# Designing a minibinder against a Dyadobacter phosphohistidine phosphatase

The target is a phosphohistidine phosphatase from Dyadobacter, or possibly one domain of it. Its site spans several helices and neighbouring loops, mixing nonpolar and charged side chains.

Target sequence: MKKTLILVRHATAEDQTFRTRDFDRNLNNKGLAEAELMGKWLADSNVRPDIFISSPASRAFKTAEIFAKQLGVNVASINSRADIYDGGPRAYLTSVNAVSEDFSTLILFGHNPDITYFAEYLSGSNIGSMKKSGIAFIEFKEQKWEEISAKTGDLILYKTPKQVGGIE

Starting binder, 77 residues: MSSSDRSLLRRLRDPRVFREYRDRVDARIRRELAGSGLSERGRRLARRELWLKVWDELYPVMKQRRRADDDDDDDDQ

Predicted structure:
């Protein structure tokens, strides 16, 4: 029985101003285009996420909403986890470990550097640094979600907006 | 926490140093569990629990790196 984890770094956001909390920074026009491109690319694939988890930060949650709409998923079903915003890679691990065995494909939206460290922790692969709206696919064979940890997964694919549509 | 431990934690902000540390820690954990008599599933669960403890030690270092979220992507210029 195979589990699939899809890790997405949020798309490009507006610069922070003194009037806007980091938590509340929205996607800019480039970020909207990135998320639409990558969400459509994922929707055209055979992979079908059955559970969505996102950081509650505006830029991550908006990226998740764009993906969900293109995948035909109700945005109300996106699970927000506050500790992904600032709880480090541990928060990603605990989120993954808590997924019900009823689900087989998780998509999770988060932040660098934590999301990159987490992807490399799970797979042992060197990704370098995940790009904004970058998507990493990690597969886990013969494992329950609660068993997932260091080097238990295989990095199958990593895609960026540049690779999909030439957005630089 | 020793002076050596604080120095190590600062160096873990460098991704290359972090990868080496992760690999050394995981190898030690796997060796300890190989002699444990646990099933394969039991070893995986024990490895996860030990890693949660490791992440607790690393959390202050990882939190300090949070601002890099927006500053590291140059390919999209």

The binder meets the site mainly through its second and third helices and an aspartate-rich tail. All structures and outcomes here are computed, so they are plausible estimates rather than measurements. Each candidate is made from the best design so far and compared with it.

## The helical face and the tail beside it

The first candidate changes Arg19 to Val in helix 2, and Trp55 to Phe and Met62 to Leu in helix 3. It comes out ahead in the prediction, and all three mutations are kept. Val19 gives up a salt bridge to target Glu120 and a hydrogen bond to Asn126, and simply rests against Glu120. Phe55 keeps the tryptophan's contacts with target Pro89, Arg90 and Tyr121 and adds Leu93, while Leu62 reaches target Pro89 as well as Tyr117. A closer nonpolar fit is a plausible reason, though no single mutation can take the credit.

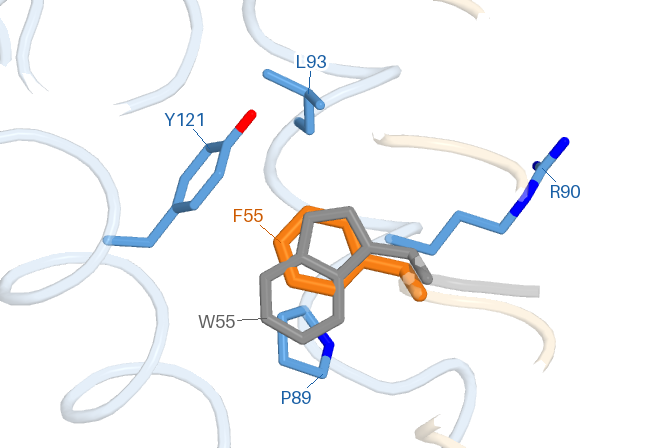
Trp55 to Phe beside target Pro89, Arg90, Leu93 and Tyr121, with the old side chain gray, the new one orange and target residues blue. Only one of the repeated predictions is pictured each time, with dashes for its possible hydrogen bonds; the text goes by what most predictions agree on, which may be fewer bonds.

Changing Arg47 to Glu and Phe55 to Ile, both in helix 3, gives a large predicted loss, and the pair is dropped. Arg47 had hydrogen-bonded to the backbone of target Ala150, and Phe55 had covered the patch around target Leu93. The binder can no longer be placed reliably, so its new contacts are unknown. Losing the hydrogen-bond donor, the flat ring or both could be responsible.

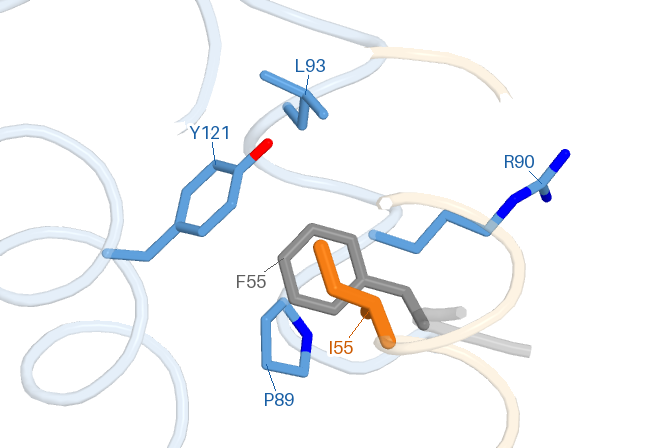
Phe55 to Ile, with target Pro89, Arg90, Leu93 and Tyr121.

Asp73 to Glu, in the tail, leaves the prediction about level and is not kept. The aspartate's salt bridge to target Arg9 and backbone hydrogen bond to Lys132 disappear, and the glutamate finds no lasting partner. Binder Asp69 gains bonds to target Arg9, Arg59 and Asn112, which may compensate.

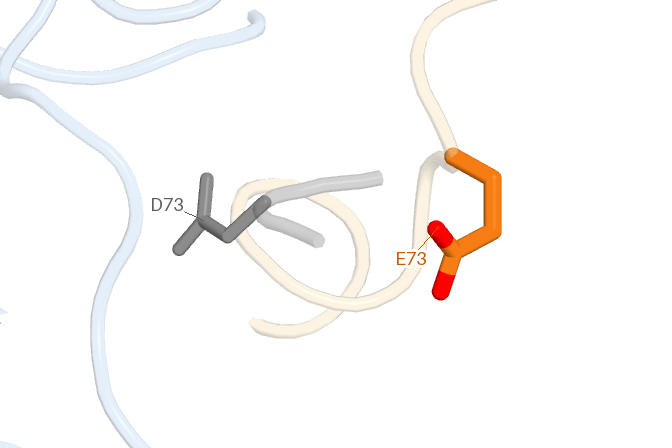
Asp73 to Glu, with the old binder laid onto the new pose and no target residue close enough to draw.

With Leu52 to Lys in helix 3, the candidate is a poorer predicted binder, so leucine stays. Both side chains lie against target Arg90 and Leu93, but lysine brings a positive charge to an arginine and a nonpolar neighbour, probably suiting neither. Binder Leu62 also loses touch with target Pro89.

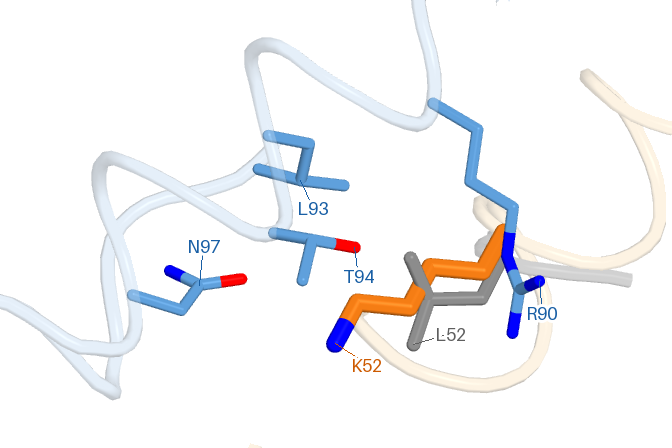
Leu52 to Lys, with target Arg90, Leu93, Thr94 and Asn97.

Arg22 to Asn in helix 2, together with Phe55 to Leu, comes out behind in the prediction and is set aside. Arg22 had bonded to the backbone of target Glu120 and lain along Tyr121, Ala150 and Lys151, whereas asparagine only grazes Lys151. Leu55 holds target Pro89 and Tyr121 but lets go of Arg90 and Leu93. The binder shifts, and its Phe18 leaves target Tyr117. Thinner coverage of the nonpolar surface may explain the loss, with either mutation contributing.

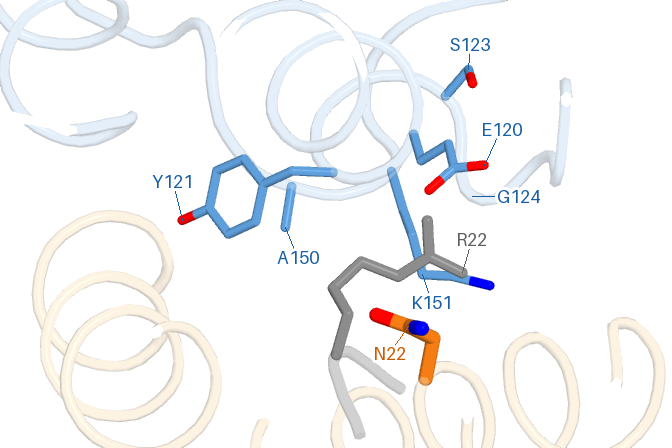
Arg22 to Asn, near target Glu120, Tyr121, Ala150 and Lys151.

The candidate carrying Phe55 to Glu and Asp72 to Gln is far less likely to bind, by the model, and is discarded. No dependable complex emerges. Since Asp72 in the tail had only brushed target Arg9, the likelier cause is a carboxylate replacing the ring against target Pro89, Leu93 and Tyr121, even with Arg90 nearby.

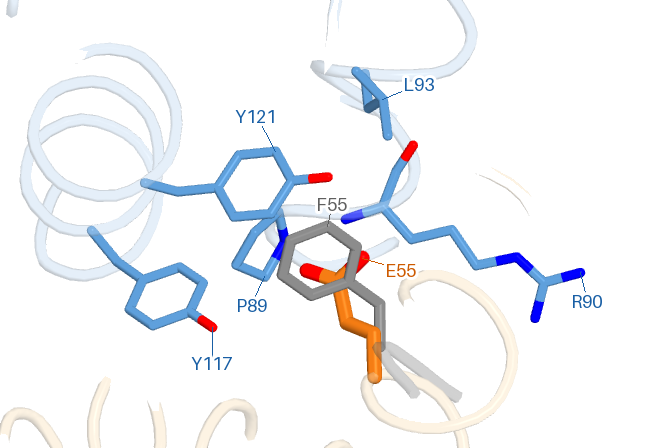
Phe55 to Glu, with target Pro89, Arg90, Leu93, Tyr117 and Tyr121.

Arg22 to Val and Arg30 to Gln, both in helix 2, bring a predicted gain and are carried forward. Val22 loses the bond to the backbone of target Glu120 but still touches Tyr121 and Lys151, now without placing a positive charge beside that lysine. Position 30 has no persistent target contact before or after. Elsewhere, binder Arg48 gains target Ser149, and binder Asp69 engages target Arg9. Relief of charge repulsion is a reasonable inference, although the two mutations are not tested separately.

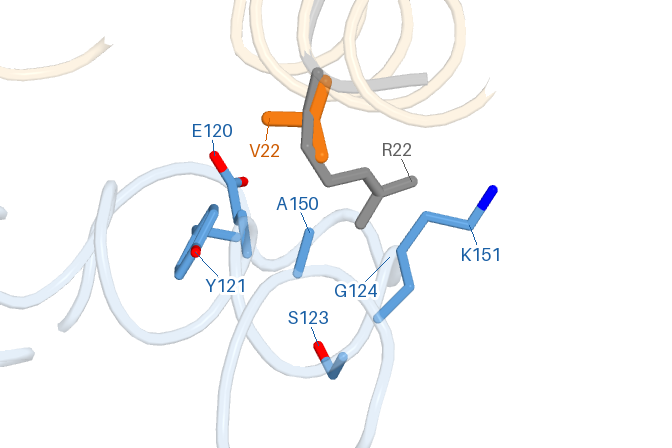
Arg22 to Val, near target Glu120, Tyr121, Ala150 and Lys151.

## The polar flanks of the site

Arg48 to His, in helix 3, is inferior by the score, and arginine is retained. The arginine lies across target Asn97 and Ser149 and hydrogen-bonds to the backbone of Glu146, while histidine touches and bonds to Asn97 alone. Binder Arg41 also loses its salt bridges to target Glu146 and Glu147, and binder Leu45 leaves Glu146. Arginine's reach seems to hold this end of the helix against the acidic patch.

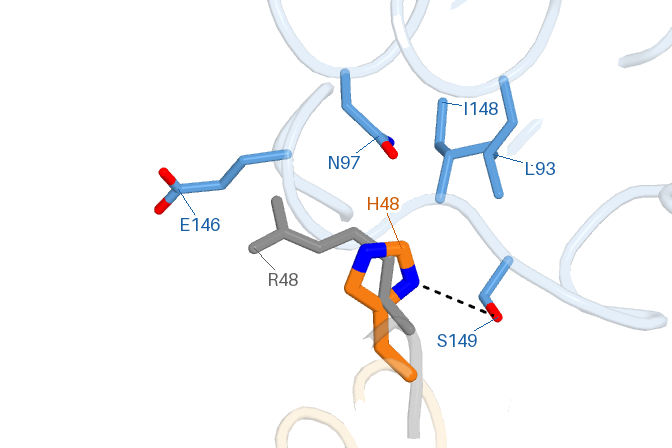
Arg48 to His, with target Leu93, Asn97, Glu146, Ile148 and Ser149.

Near the tail's tip, Asp76 to Glu makes no clear difference to the prediction and is not adopted. The salt bridge to target Lys131 goes without replacement, the pose shifts, and binder Asp69 loses its bonds to target Arg9 and His10. These tail contacts appear to contribute little.

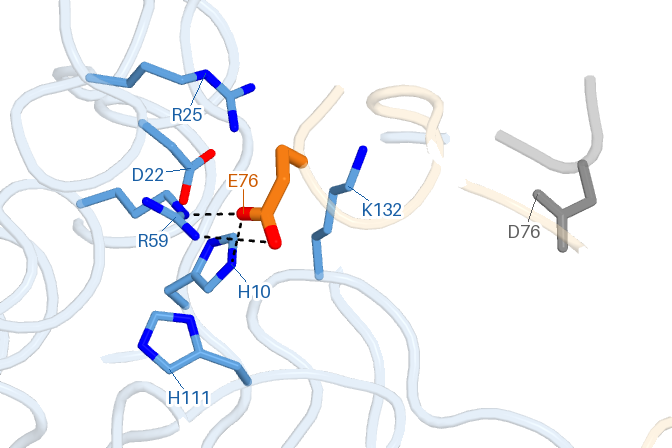
Asp76 to Glu, with the old binder laid onto the new pose, near target His10, Arg25, Arg59 and Lys132.

Tyr59 to Phe and Arg66 to Gln in helix 3, with Asp73 to Thr in the tail, come out about even by the score, and none is kept. Phe59 stays against target Gly87 and Gly88 but lacks the hydroxyl that bonded to the backbone of Asp86. Gln66 retains target Pro113 without the salt bridge to Asp114, and Thr73 lets go of target Lys132. Either these polar links matter little, or new contacts from binder Asp72 to target Arg9 and Lys132 offset them.

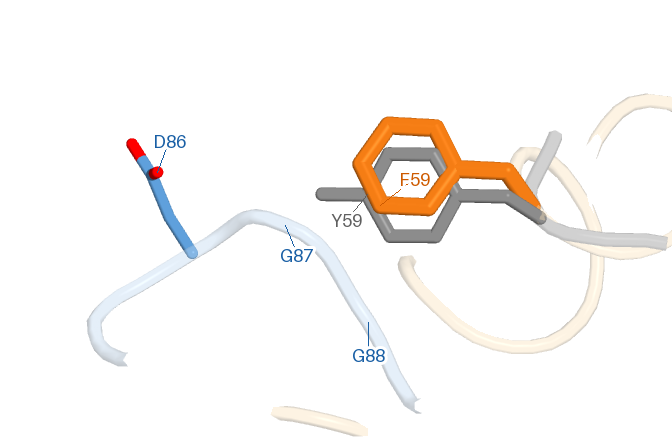
Tyr59 to Phe, beside target Asp86, Gly87 and Gly88.

Asp69 to Tyr, near the start of the tail, is superior by the score and joins the best design so far. Aspartate had formed a polar network with target Arg9, His10, Arg59, His111 and Asn112, whereas tyrosine just leans on Pro113. Binder Asp70 and Asp72 also lose their bonds to target Arg25 and Asn112, respectively. Aromatic rings often sit well on proline, and burying a carboxylate costs it its surrounding water, which may be why the sparser arrangement is favored.

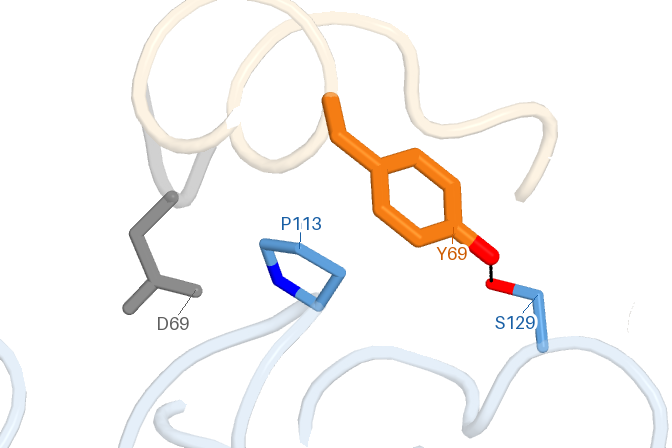
Asp69 to Tyr, with the old binder laid onto the new pose, near target Pro113 and Ser129.

Changing Tyr59 to Glu yields a better predicted binder, and the mutation is kept. Tyrosine had bonded to the backbone of target Asp86 and rested on Gly87, while glutamate only skims that loop. Its own contacts do not explain the gain. The benefit may be indirect, since binder Arg65 now meets target Tyr117 and binder Tyr69 hydrogen-bonds to target Asn112.

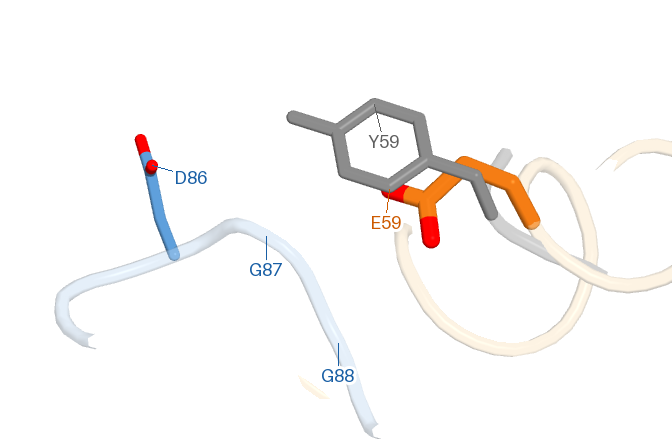
Tyr59 to Glu, beside target Asp86, Gly87 and Gly88.

With Asp72 to Glu, the prediction is essentially unchanged, and aspartate stays. Neither side chain settles on the target, consistent with a loose tail position where a little extra length is immaterial.

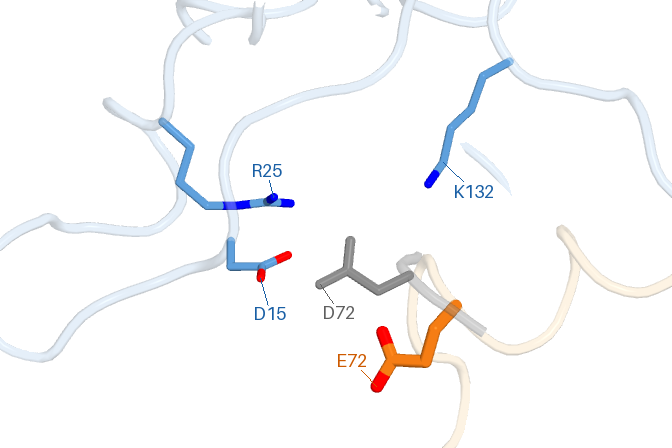
Asp72 to Glu, with target Asp15, Arg25 and Lys132.

Arg47 to Ala gives neither a predicted gain nor a loss and is not carried forward. The hydrogen bond to the backbone of target Ala150 gives way to a faint touch on Ser149, and neighbouring contacts rearrange. That bond therefore looks dispensable. This points toward Ile55 as the cause of the earlier large loss, though alanine does not test the negative charge that Glu47 introduced.

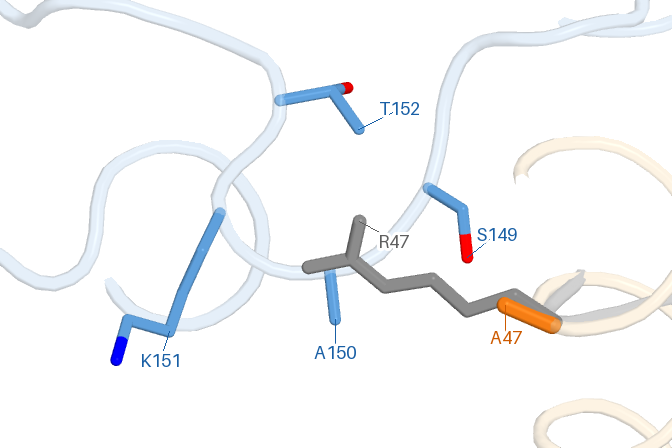
Arg47 to Ala, with target Ser149, Ala150, Lys151 and Thr152.

After Asp76 to Leu, the candidate is about as likely to bind, by the model, and the best design so far stands. Aspartate had only a glancing contact with target Lys131, and leucine finds no stable one. As with glutamate here, the target seems indifferent to the change.

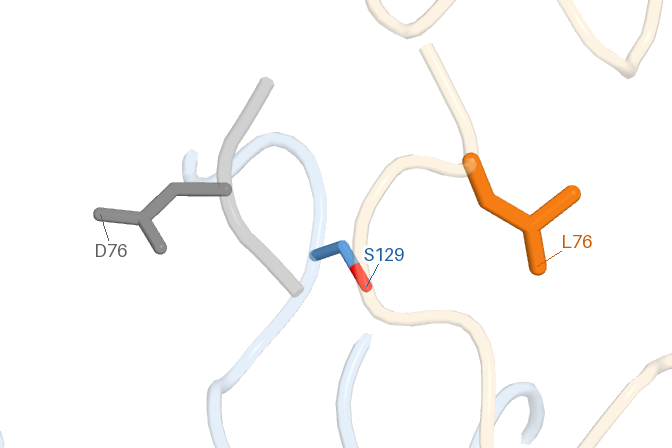
Asp76 to Leu, with the old binder laid onto the new pose, near target Ser129.

Arg41 to His, early in helix 3, roughly ties in the prediction and is not kept. Arginine forms salt bridges with target Glu146 and Glu147 but sits near the positive Lys144. Histidine touches both glutamates and hydrogen-bonds to Glu147, so lost attraction and relieved repulsion may balance.

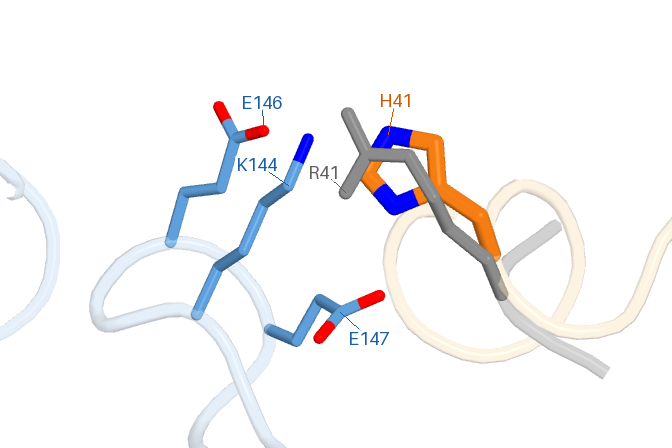
Arg41 to His, with target Lys144, Glu146 and Glu147.

## The middle of helix 3 and the approach to helix 2

Arg16 to Ala in helix 2 and Leu52 to Ala in helix 3 produce a predicted loss, and both are dropped. Position 16 hardly reaches target Asn126 in either form. Leu52 had rested against target Arg90, which alanine only brushes, and binder Asp56 no longer lies against that arginine either. Binder Pro15 also loses its backbone bond to target Asn126. A gap beside Arg90 is the simplest explanation, but position 16 may share the blame.

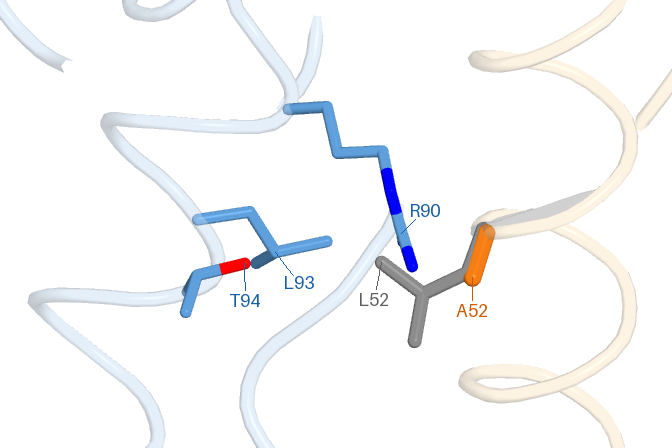
Leu52 to Ala, with target Arg90, Leu93 and Thr94.

Leu12 to Val, in the loop before helix 2, combined with Phe55 to His, comes out far behind in the prediction and is discarded. Leu12 had touched target Tyr117, and Phe55 had sat among target Pro89, Arg90, Leu93 and Tyr121. The new complex is too uncertain to interpret. Histidine's smaller, polar ring probably suits that patch poorly, although the shorter Val12 could contribute.

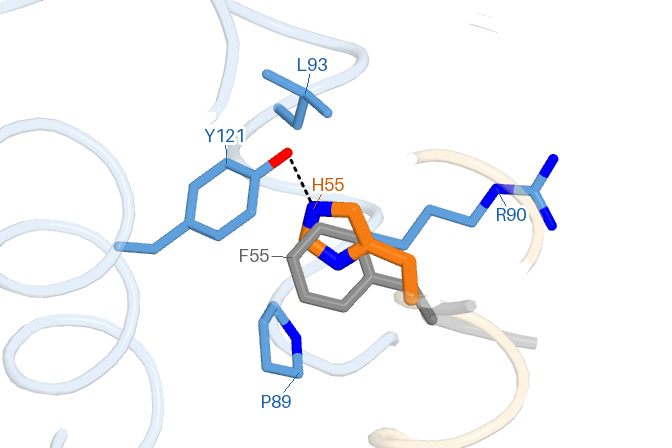
Phe55 to His, with target Pro89, Arg90, Leu93 and Tyr121.

## The interface as a whole

The best design overall carries Arg19 to Val, Arg22 to Val, Arg30 to Gln, Trp55 to Phe, Tyr59 to Glu, Met62 to Leu and Asp69 to Tyr. It is a far better predicted binder than the start, with a confidently modelled interface.

Final sequence: MSSSDRSLLRRLRDPRVFVEYVDRVDARIQRELAGSGLSERGRRLARRELWLKVFDELEPVLKQRRRAYDDDDDDDQ

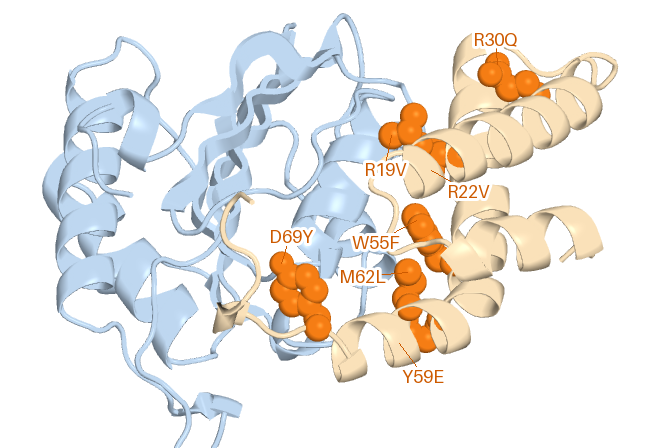
The whole final complex, with the target pale blue, the binder pale orange and side chains that differ from the start as orange spheres.

The predictions favor a nonpolar binder face over target Pro89, Leu93, Tyr117 and Tyr121, supplied by Phe18, Trp51, Phe55 and Leu62, with valines at 19 and 22 along its edge. Binder position 55 appears to need a large hydrophobic aromatic ring. Candidates with leucine there fall behind, and those with isoleucine, glutamate or histidine fall far behind, although each carries a second mutation. Position 52 favors leucine against target Arg90, with lysine and probably alanine to be avoided.

Around this core, the predictions favor a long arginine at binder position 48 to reach the backbone of target Glu146, tyrosine at 69 against target Pro113, and glutamate over tyrosine at 59. A positive charge at binder position 22, beside target Lys151, is probably best avoided. Binder positions 41, 47, 72, 73 and 76 tolerate the changes tried, so the predictions put a well-fitted core and the reach of Arg48 ahead of salt bridges from the tail.